A phenylalanine carried on a helix marks one side of this binding site on the FMN-dependent NADH-azoreductase of Streptomyces eurythermus. Across from it lies a loop bearing glycines, a proline and an arginine. A 91-residue minibinder was varied against this surface. All structures were modeled, so every effect on binding described here is a prediction, not a measurement.

Target sequence: MPRLLHLDASARHDSYSRRVGRIFAEQWQAANPSGEYVHRDLAADPVPHVDEALTEINEFAAANGINGVEEITARALRTPEQKATWAISEPLVTELLAADVLLIGTPMYNFSVPSTLKAWLDRVIYPWVDLKDTRAVIVTARGGSYAPGTPRAEFDYQETYLRALLSQCGLAEPTFINTELTLSNVVPFLARFKEVHTESYTTSQQSARELAGLG

Starting binder sequence: SELYDALTPEEKAEYDKYKGDKKEEALKIADELFKEIKEMLKENGIDVDSKKFARRLYSKLLNFALFPPINPYSYFELALMALEAAIAEAR

The predicted pose of the binder on its target:
Amino acid sequence: MPRLLHLDASARHDSYSRRVGRIFAEQWQAANPSGEYVHRDLAADPVPHVDEALTEINEFAAANGINGVEEITARALRTPEQKATWAISEPLVTELLAADVLLIGTPMYNFSVPSTLKAWLDRVIYPWVDLKDTRAVIVTARGGSYAPGTPRAEFDYQETYLRALLSQCGLAEPTFINTELTLSNVVPFLARFKEVHTESYTTSQQSARELAGLG
Amino acid sequence: SELYDALTPEEKAEYDKYKGDKKEEALKIADELFKEIKEMLKENGIDVDSKKFARRLYSKLLNFALFPPINPYSYFELALMALEAAIAEAR
Repeated sequence: MPRLLHLDASARHDSYSRRVGRIFAEQWQAANPSGEYVHRDLAADPVPHVDEALTEINEFAAANGINGVEEITARALRTPEQKATWAISEPLVTELLAADVLLIGTPMYNFSVPSTLKAWLDRVIYPWVDLKDTRAVIVTARGGSYAPGTPRAEFDYQETYLRALLSQCGLAEPTFINTELTLSNVVPFLARFKEVHTESYTTSQQSARELAGLG
Repeated sequence: SELYDALTPEEKAEYDKYKGDKKEEALKIADELFKEIKEMLKENGIDVDSKKFARRLYSKLLNFALFPPINPYSYFELALMALEAAIAEAR
């Protein structure tokens, strides 16, 4: 039974990353009618930040070679606070590990990931998290462009960060679907670029449909 | 051009490495882009009369003109960067 884990991080309930991510998710569900679909809206239902109790769990687990969700649950919880904070993290890590496809819809905030996505990442990424058999699709939205050869290409700390992080989990080739130039619809000075933005958005929609058909 | 002549010695030294038709073509393209972006700013009620702004904008445009064919995504970014710089200069 294939499983899709779909995260949305945009603070806006109507955003390009949500629109394109929805296209992917709907096409994936149509192609996988027996599949399980889990949607987690990180803006509407934020994941609590790492707290002291979680750092204590992680340090103890490292010191004692305790790896994995079940091992931490059985052997690394020593206080009521540690049990409470792990109760937040445990289902998140479990659903990540169960996913065949990880779909992340995210805008670029300050060249990087939103704080809501970072809070989720901080609770689920461990050295023992193995995603080598997981397919990741990252659907982004950017006010400008960070494509190769553009003046700010080197400022795409969102893509470089996510690639580095997922690579450490064994997920070597995540796919990015980038919808760019969204400011063309907002800033009158940039309105002459609306057609270029429409081409970016149309390409993103087509990519989402195609990639969702791969399972 | 007059915009090129206004660059600092350090900026000119960077571009003086390039010779011949490629440099001349890049200067023409940069002059044209500068005029276009200044006109776009003016049409949007932004008229920055600053030698520092003009020099910095032209330097960025010249760098763009020395490398790959005009890319509308790159032009978008140059225009956006010019707008941001113009707003900062007006404050």

That phenylalanine, the target's Phe189, initially lay between binder helices 3 and 5, and helix 5 also reached the loop from Gly143 to Arg152. Residues numbered up to 91 belong to the binder here, and higher numbers to the target. Each variant was compared with the parent sequence, the best design up to that point.

## Variant 1: positions 73 and 76

Tyr73Leu/Phe76Ile was predicted to impair binding severely, and no reliable complex emerged. In helix 5 of the parent sequence, Tyr73 lay against the target's Ser145, Leu181, Val196 and Ser200, while Phe76 met Gly144, Leu181, Ser184, Leu190 and Phe193. Smaller aliphatic side chains may have underfilled this largely nonpolar surface.

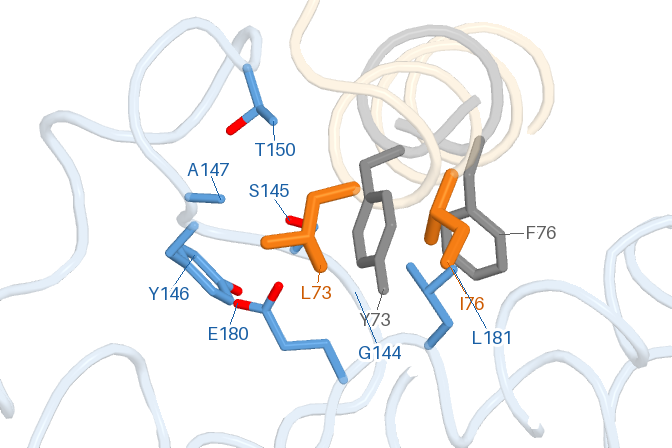
Phe76Ile and Tyr73Leu laid onto the earlier pose near Gly144, Ser145 and Leu181, with old side chains gray, new ones orange and target residues blue. Each close-up shows one of several predicted models, with close polar atoms joined by dashes; some don't hold up in repeat predictions, and the text doesn't count them.

## Variant 2: positions 74 and 83

The predicted effect of Ser74Asp/Leu83Met was strongly negative, leaving the binder's placement uncertain. Ser74 had only grazed the target loop from Gly149 to Pro151, and Leu83 had rested on Phe189. A carboxylate beside that uncharged stretch, or a more flexible chain against the ring, could have been responsible.

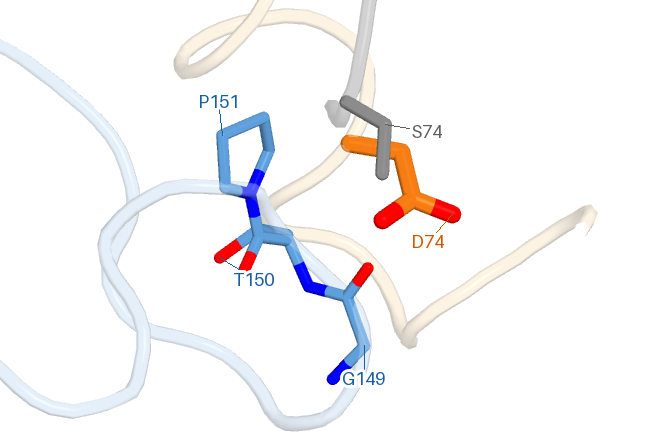
Ser74Asp laid onto the earlier pose beside Gly149, Thr150 and Pro151.

## Variant 3: positions 40, 73 and 76

Met40Asp/Tyr73Ser/Phe76Tyr was predicted to bind far more weakly, with no dependable pose. Met40, in helix 3, had covered the target's Phe189 and Arg192. The substitutions put a charge there, removed the ring at 73 and added a hydroxyl at 76, plausibly making the contact surface too polar.

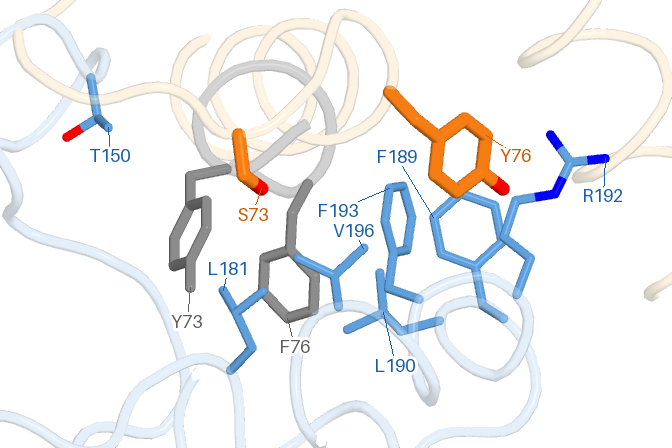
Phe76Tyr and Tyr73Ser laid onto the earlier pose near Leu181, Leu190, Phe193 and Val196.

## Variant 4: positions 74 and 84

Ser74His/Glu84Asn was predicted to be highly damaging, and the model settled on no clear arrangement. Glu84 had formed a salt bridge with the target's Arg152, which neutral asparagine could not reproduce. Histidine may also have crowded the loop that Ser74 had brushed.

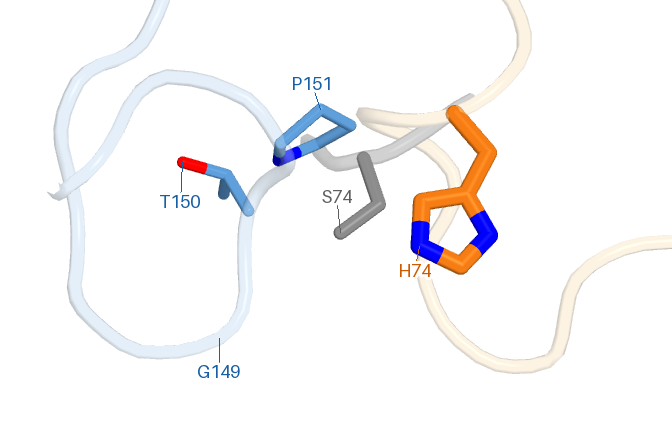
Ser74His beside Gly149, Thr150 and Pro151.

## Variant 5: positions 33 and 65

Leu33Tyr/Ala65Asp was predicted to improve binding and became the parent sequence. Leu33, in helix 3, had made no consistent target contact, whereas Tyr33 reached Phe189. Loop position 65 held no lasting contact as either alanine or aspartate.

The contacts of helix 3 shifted toward its beginning. Glu36 and Ile37 now met Phe189, and Glu36 formed a salt bridge with Arg192, while Leu41 and Asn44 lost their packing against Phe189 and Met40 left Arg192. An aromatic partner for Phe189 was a plausible source of the gain, although a contribution from Asp65 could not be excluded.

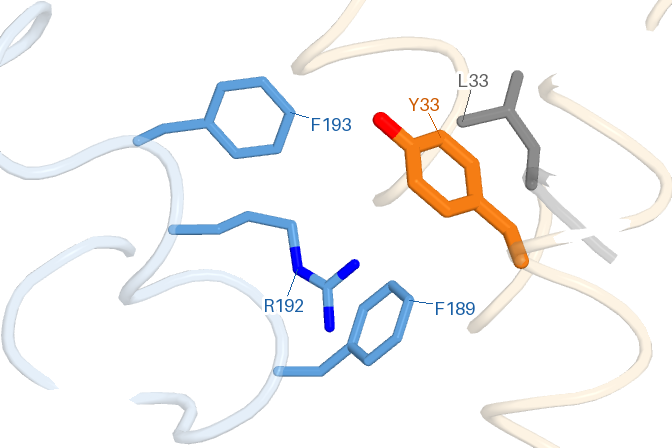
Leu33Tyr near Phe189, Arg192 and Phe193, with the old binder laid onto the new pose.

## Variant 6: positions 67 and 73

For Phe67Pro/Tyr73Lys, the predicted effect was sharply negative, and the complex could not be modeled with confidence. Phe67, in the loop before helix 5, had no stable target contact. Tyr73 had touched Ser145, Glu180, Leu181 and Val196. Lysine might have paired with Glu180, but in this setting it may not have made up for the lost packing.

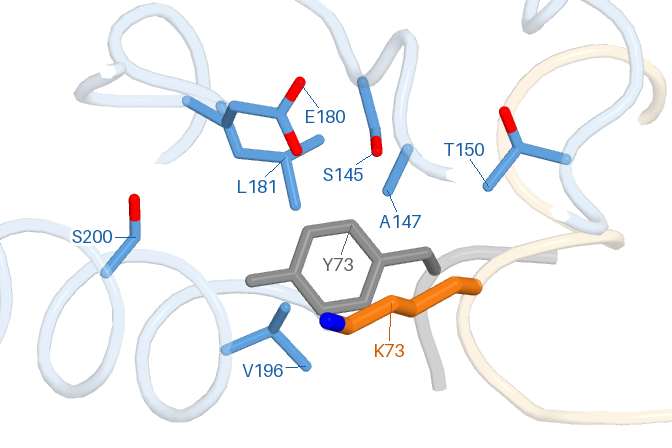
Tyr73Lys near Ser145, Glu180, Leu181 and Val196.

## Variant 7: position 53

Phe53Tyr alone was predicted to impair binding greatly and gave no trustworthy pose. Phe53, in helix 4, had no regular contact with the target, so the interface did not explain the result. The added hydroxyl may have disturbed the binder's own packing.

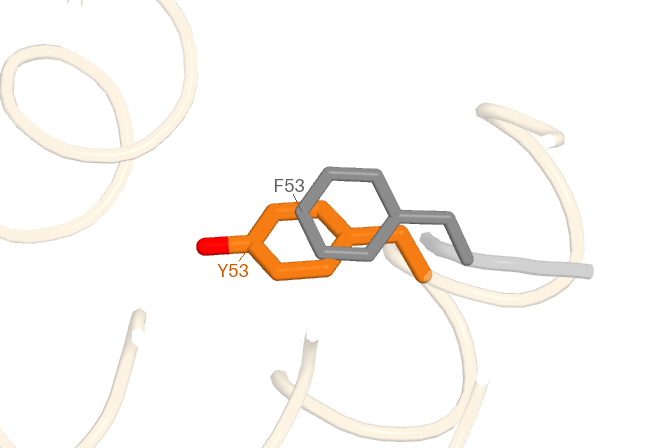
Phe53Tyr laid onto the earlier pose, with no target residue close enough to draw.

## Variant 8: positions 71, 76 and 77

Asn71Tyr/Phe76Trp/Glu77Thr was predicted to bind much more weakly, without a well-defined complex. Asn71, in the loop, had not consistently touched the target. Phe76 had fitted among Gly144, Leu181, Leu190 and Phe193, where tryptophan may have been too large. Glu77 had lain against Pro151, hydrogen-bonded to the Ser145 backbone and paired with Arg152, a salt bridge unavailable to threonine.

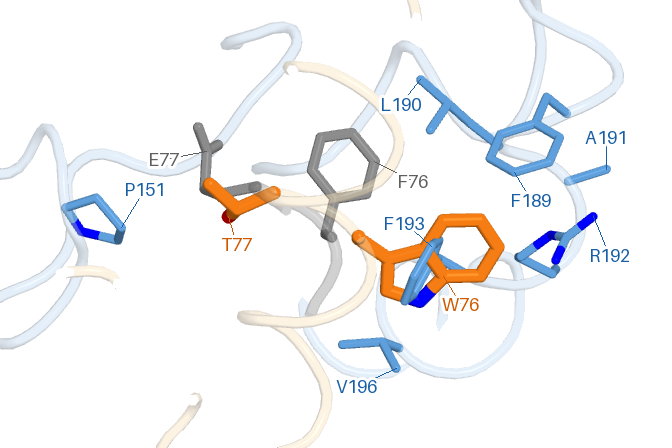
Phe76Trp and Glu77Thr laid onto the earlier pose near Pro151, Leu190 and Phe193.

## Variant 9: position 37

Ile37Ala was predicted to be very damaging. Alanine still touched the target's Phe189, as isoleucine had, but the binder's Tyr33 and Ala79 both lost that ring. Tyr73 also left Glu180, while Leu80 gained Leu190. The bulk of isoleucine probably helped hold Phe189 among its other partners, so that shortening one side chain loosened the whole cluster.

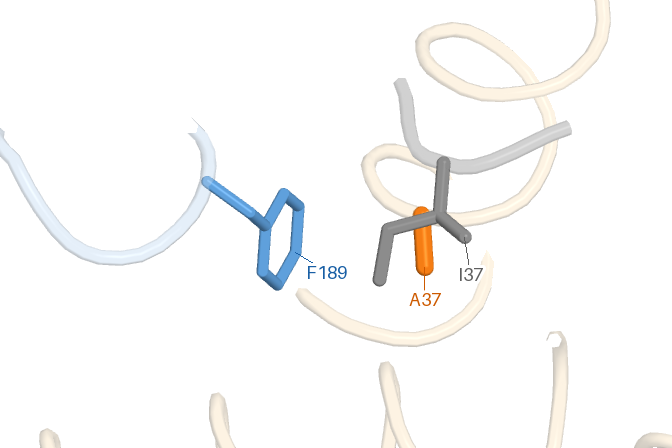
Ile37Ala beside Phe189.

## Variant 10: position 67

With Phe67Pro alone, the binder was predicted to bind more tightly, and the substitution was carried forward. Unlike phenylalanine, proline settled against the target's Gly149, and Phe76 regained contact with Ser184. Proline restricts the backbone and may have steadied the binder's loop against that of the target. The result also implicated Tyr73Lys, alone or in combination with the proline, in the outcome of variant 6.

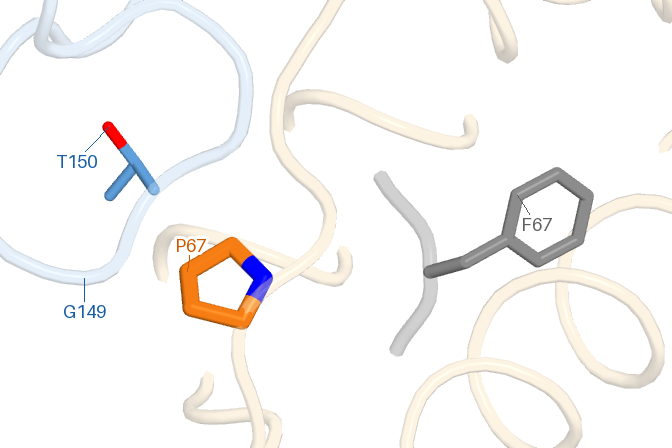
Phe67Pro near Gly149 and Thr150, with the old binder laid onto the new pose.

## Variant 11: positions 36 and 80

Glu36Phe/Leu80Ala had a large negative predicted effect, and its pose was unreliable. Glu36 had both packed against the target's Phe189 and paired with Arg192, and Leu80 had covered Leu183. Phenylalanine removed the charge and alanine most of the nonpolar bulk, and either loss could have mattered.

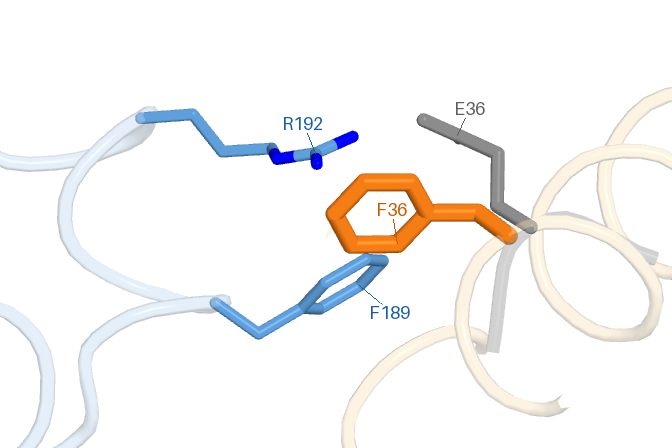
Glu36Phe laid onto the earlier pose beside Phe189 and Arg192.

## Variant 12: positions 65 and 73

Asp65Lys/Tyr73Asp was predicted to impair binding heavily, yielding no convincing complex. Asp65 had only skimmed the target's Pro151, while Tyr73 had lain on Ser145, Leu181 and Val196. Aspartate at 73 may have been repelled by the nearby Glu180, and lysine at 65 added positive charge near the loop bearing Arg152.

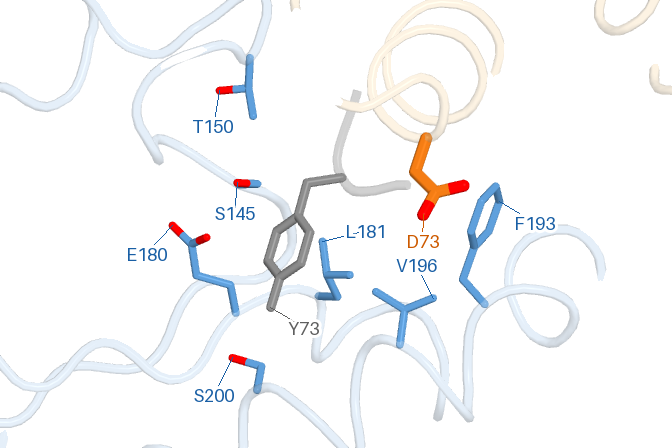
Tyr73Asp laid onto the earlier pose near Ser145, Glu180, Leu181 and Val196.

## Variant 13: positions 65 and 77

Far weaker binding was predicted for Asp65Trp/Glu77Phe, whose position on the target remained unresolved. Both substitutions exchanged acids for large rings near Pro151. Phenylalanine could supply neither the salt bridge of Glu77 to Arg152 nor a side-chain hydrogen bond to the Ser145 backbone, which may account for part of the loss.

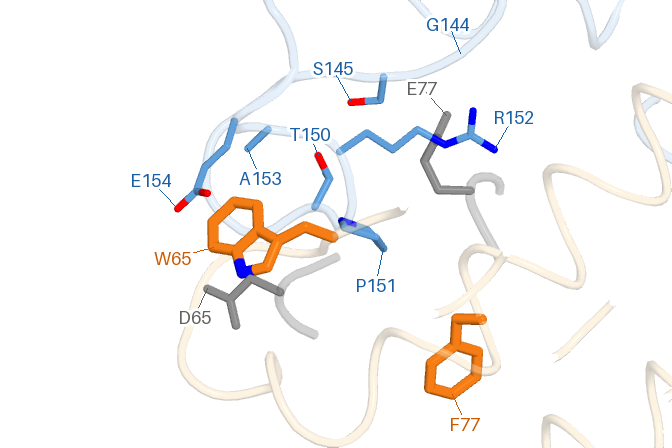
Glu77Phe and Asp65Trp laid onto the earlier pose near Ser145, Pro151 and Arg152.

## Variant 14: positions 64, 75 and 80

Phe64Trp/Tyr75Phe/Leu80Ile was predicted to be severely damaging and produced no credible pose. From the binder's loop, Phe64 had contacted Pro151, Arg152 and Phe155, while Tyr75 had met Phe193 and Leu80 had met Leu183. All three substitutions were conservative, suggesting that shape mattered as well as hydrophobicity at one or more of these positions.

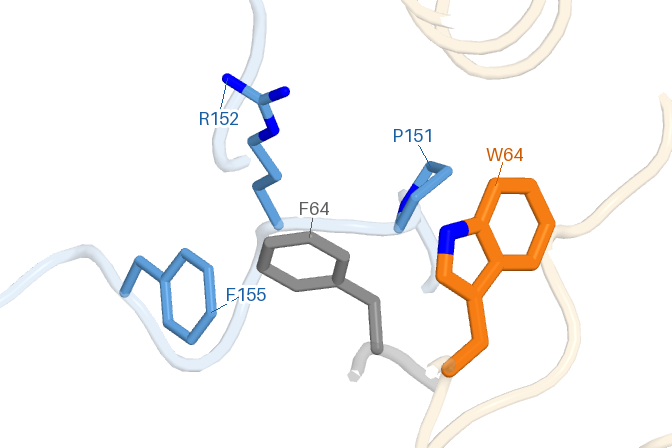
Phe64Trp beside Pro151, Arg152 and Phe155.

## Variant 15: positions 37, 72 and 73

The predicted effect of Ile37Phe/Pro72Met/Tyr73Phe was markedly negative, with no secure placement of the binder. Ile37 had supported the target's Phe189, Pro72 had touched Val196, and Tyr73 had spanned Ser145, Leu181 and Val196. A ring at 37 may have crowded Phe189, or losing proline may have loosened the start of helix 5. The missing hydroxyl at 73 could not be judged separately.

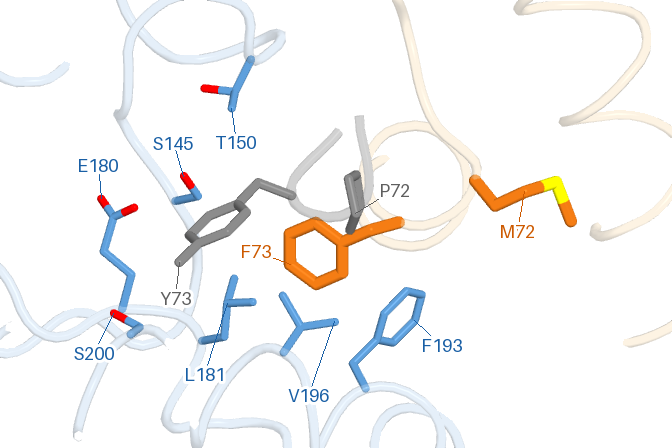
Tyr73Phe and Pro72Met laid onto the earlier pose near Ser145, Leu181 and Val196.

## Variant 16: positions 66 and 77

Leu66Ile/Glu77Tyr was predicted to bind more weakly. Ile66 kept the contact of leucine with the target's Pro151. Tyr77 retained the packing against Gly144, Ser145 and Pro151 and the hydrogen bond to the Ser145 backbone, but it merely lay against Arg152 where glutamate had formed a salt bridge.

Elsewhere, Phe64 left Pro151 and Ser74 lost a hydrogen bond to the Gly149 backbone. Tyr73 gained Thr150, Phe76 gained Leu183, and the binder's Lys60 no longer sat close to the like charge of Arg152. These gains apparently did not offset the lost polar interactions.

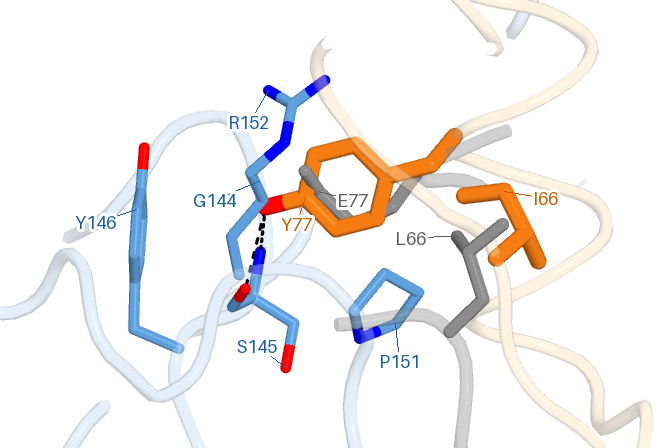
Glu77Tyr and Leu66Ile near Ser145, Pro151 and Arg152.

## Variant 17: position 33

Tyr33Gln was predicted to impair binding drastically, and no confident model of the complex was obtained. Tyr33 had rested against the target's Phe189, and a flexible, polar glutamine probably made a poor substitute for its ring. This single substitution supported a role for Tyr33 in the gain from variant 5.

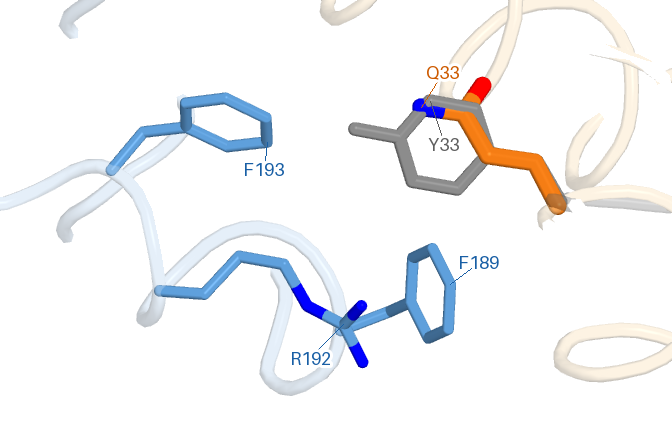
Tyr33Gln laid onto the earlier pose near Phe189, Arg192 and Phe193.

## Variant 18: positions 73, 74 and 75

Tyr73Lys/Ser74Thr/Tyr75Lys was predicted to be advantageous and became the parent sequence. Lys73 gave up the contacts of tyrosine with Leu181 and Val196, but kept Ser145 and formed a salt bridge with the target's Glu180. Thr74 packed against Pro151, whereas serine had hydrogen-bonded to the Gly149 backbone. Lys75 preserved the contact with Phe193, presumably through its methylene chain. Phe76 gained Gly143 and lost Ser184, and Glu77 lost its packing against Gly144 and Ser145 while keeping its hydrogen bond.

Lys73 had also been present with Pro67 in variant 6, where the predicted effect was strongly negative. Its value therefore seemed to depend on the substitutions at 74, 75 or both, and the salt bridge alone could not be credited.

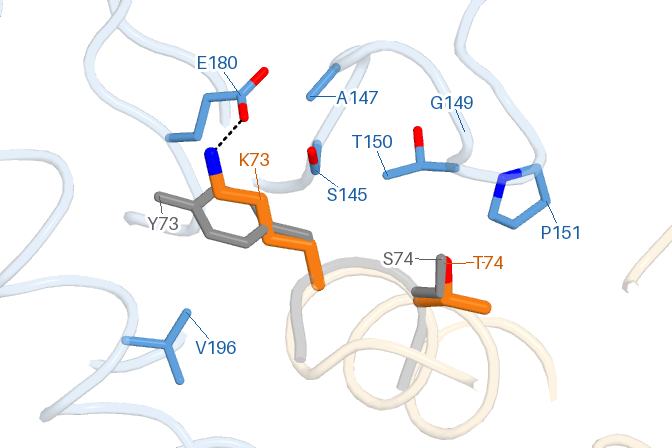
Tyr73Lys and Ser74Thr near Ser145, Gly149, Pro151 and Glu180.

## What the predictions favor

Variant 18 was the best design overall, combining Leu33Tyr/Ala65Asp/Phe67Pro/Tyr73Lys/Ser74Thr/Tyr75Lys. It was predicted to bind far more tightly than the starting binder, and its interface was modeled with confidence.

Final binder sequence: SELYDALTPEEKAEYDKYKGDKKEEALKIADEYFKEIKEMLKENGIDVDSKKFARRLYSKLLNFDLPPPINPKTKFELALMALEAAIAEAR

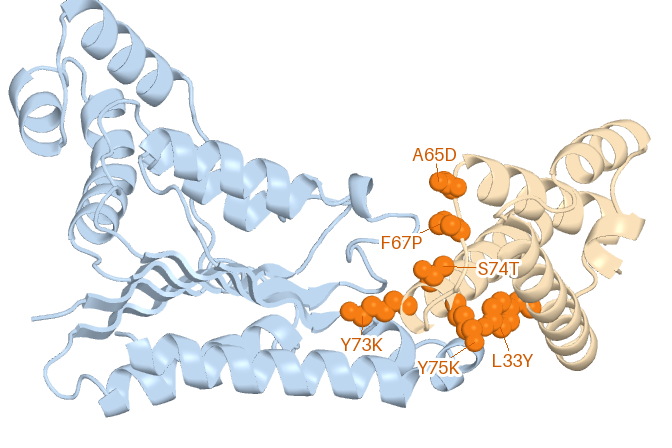
The whole final complex, with the target pale blue, the binder pale orange and side chains that differ from the start as orange spheres.

The predictions favored a nonpolar enclosure for the target's Phe189, built from an aromatic ring at binder position 33, isoleucine at 37, and Met40, Ala79 and Leu83. Phe76 occupied the neighboring patch of Leu181, Leu190 and Phe193, with Leu80 on Leu183. The target's loop was met by Phe64, Leu66, Thr74 and Met81 around Pro151, and proline was preferred to phenylalanine at 67.

Complementary charges bordered this packing: Glu36 for the target's Arg192, Glu77 and Glu84 for Arg152, and Lys73 for Glu180, the last favored only alongside Thr74 and Lys75. The clearest substitutions to avoid were alanine at 37, glutamine at 33 and tyrosine at 53. Replacing Phe76, Leu80 or any of those three glutamates was also disfavored, although each was tested only together with other substitutions.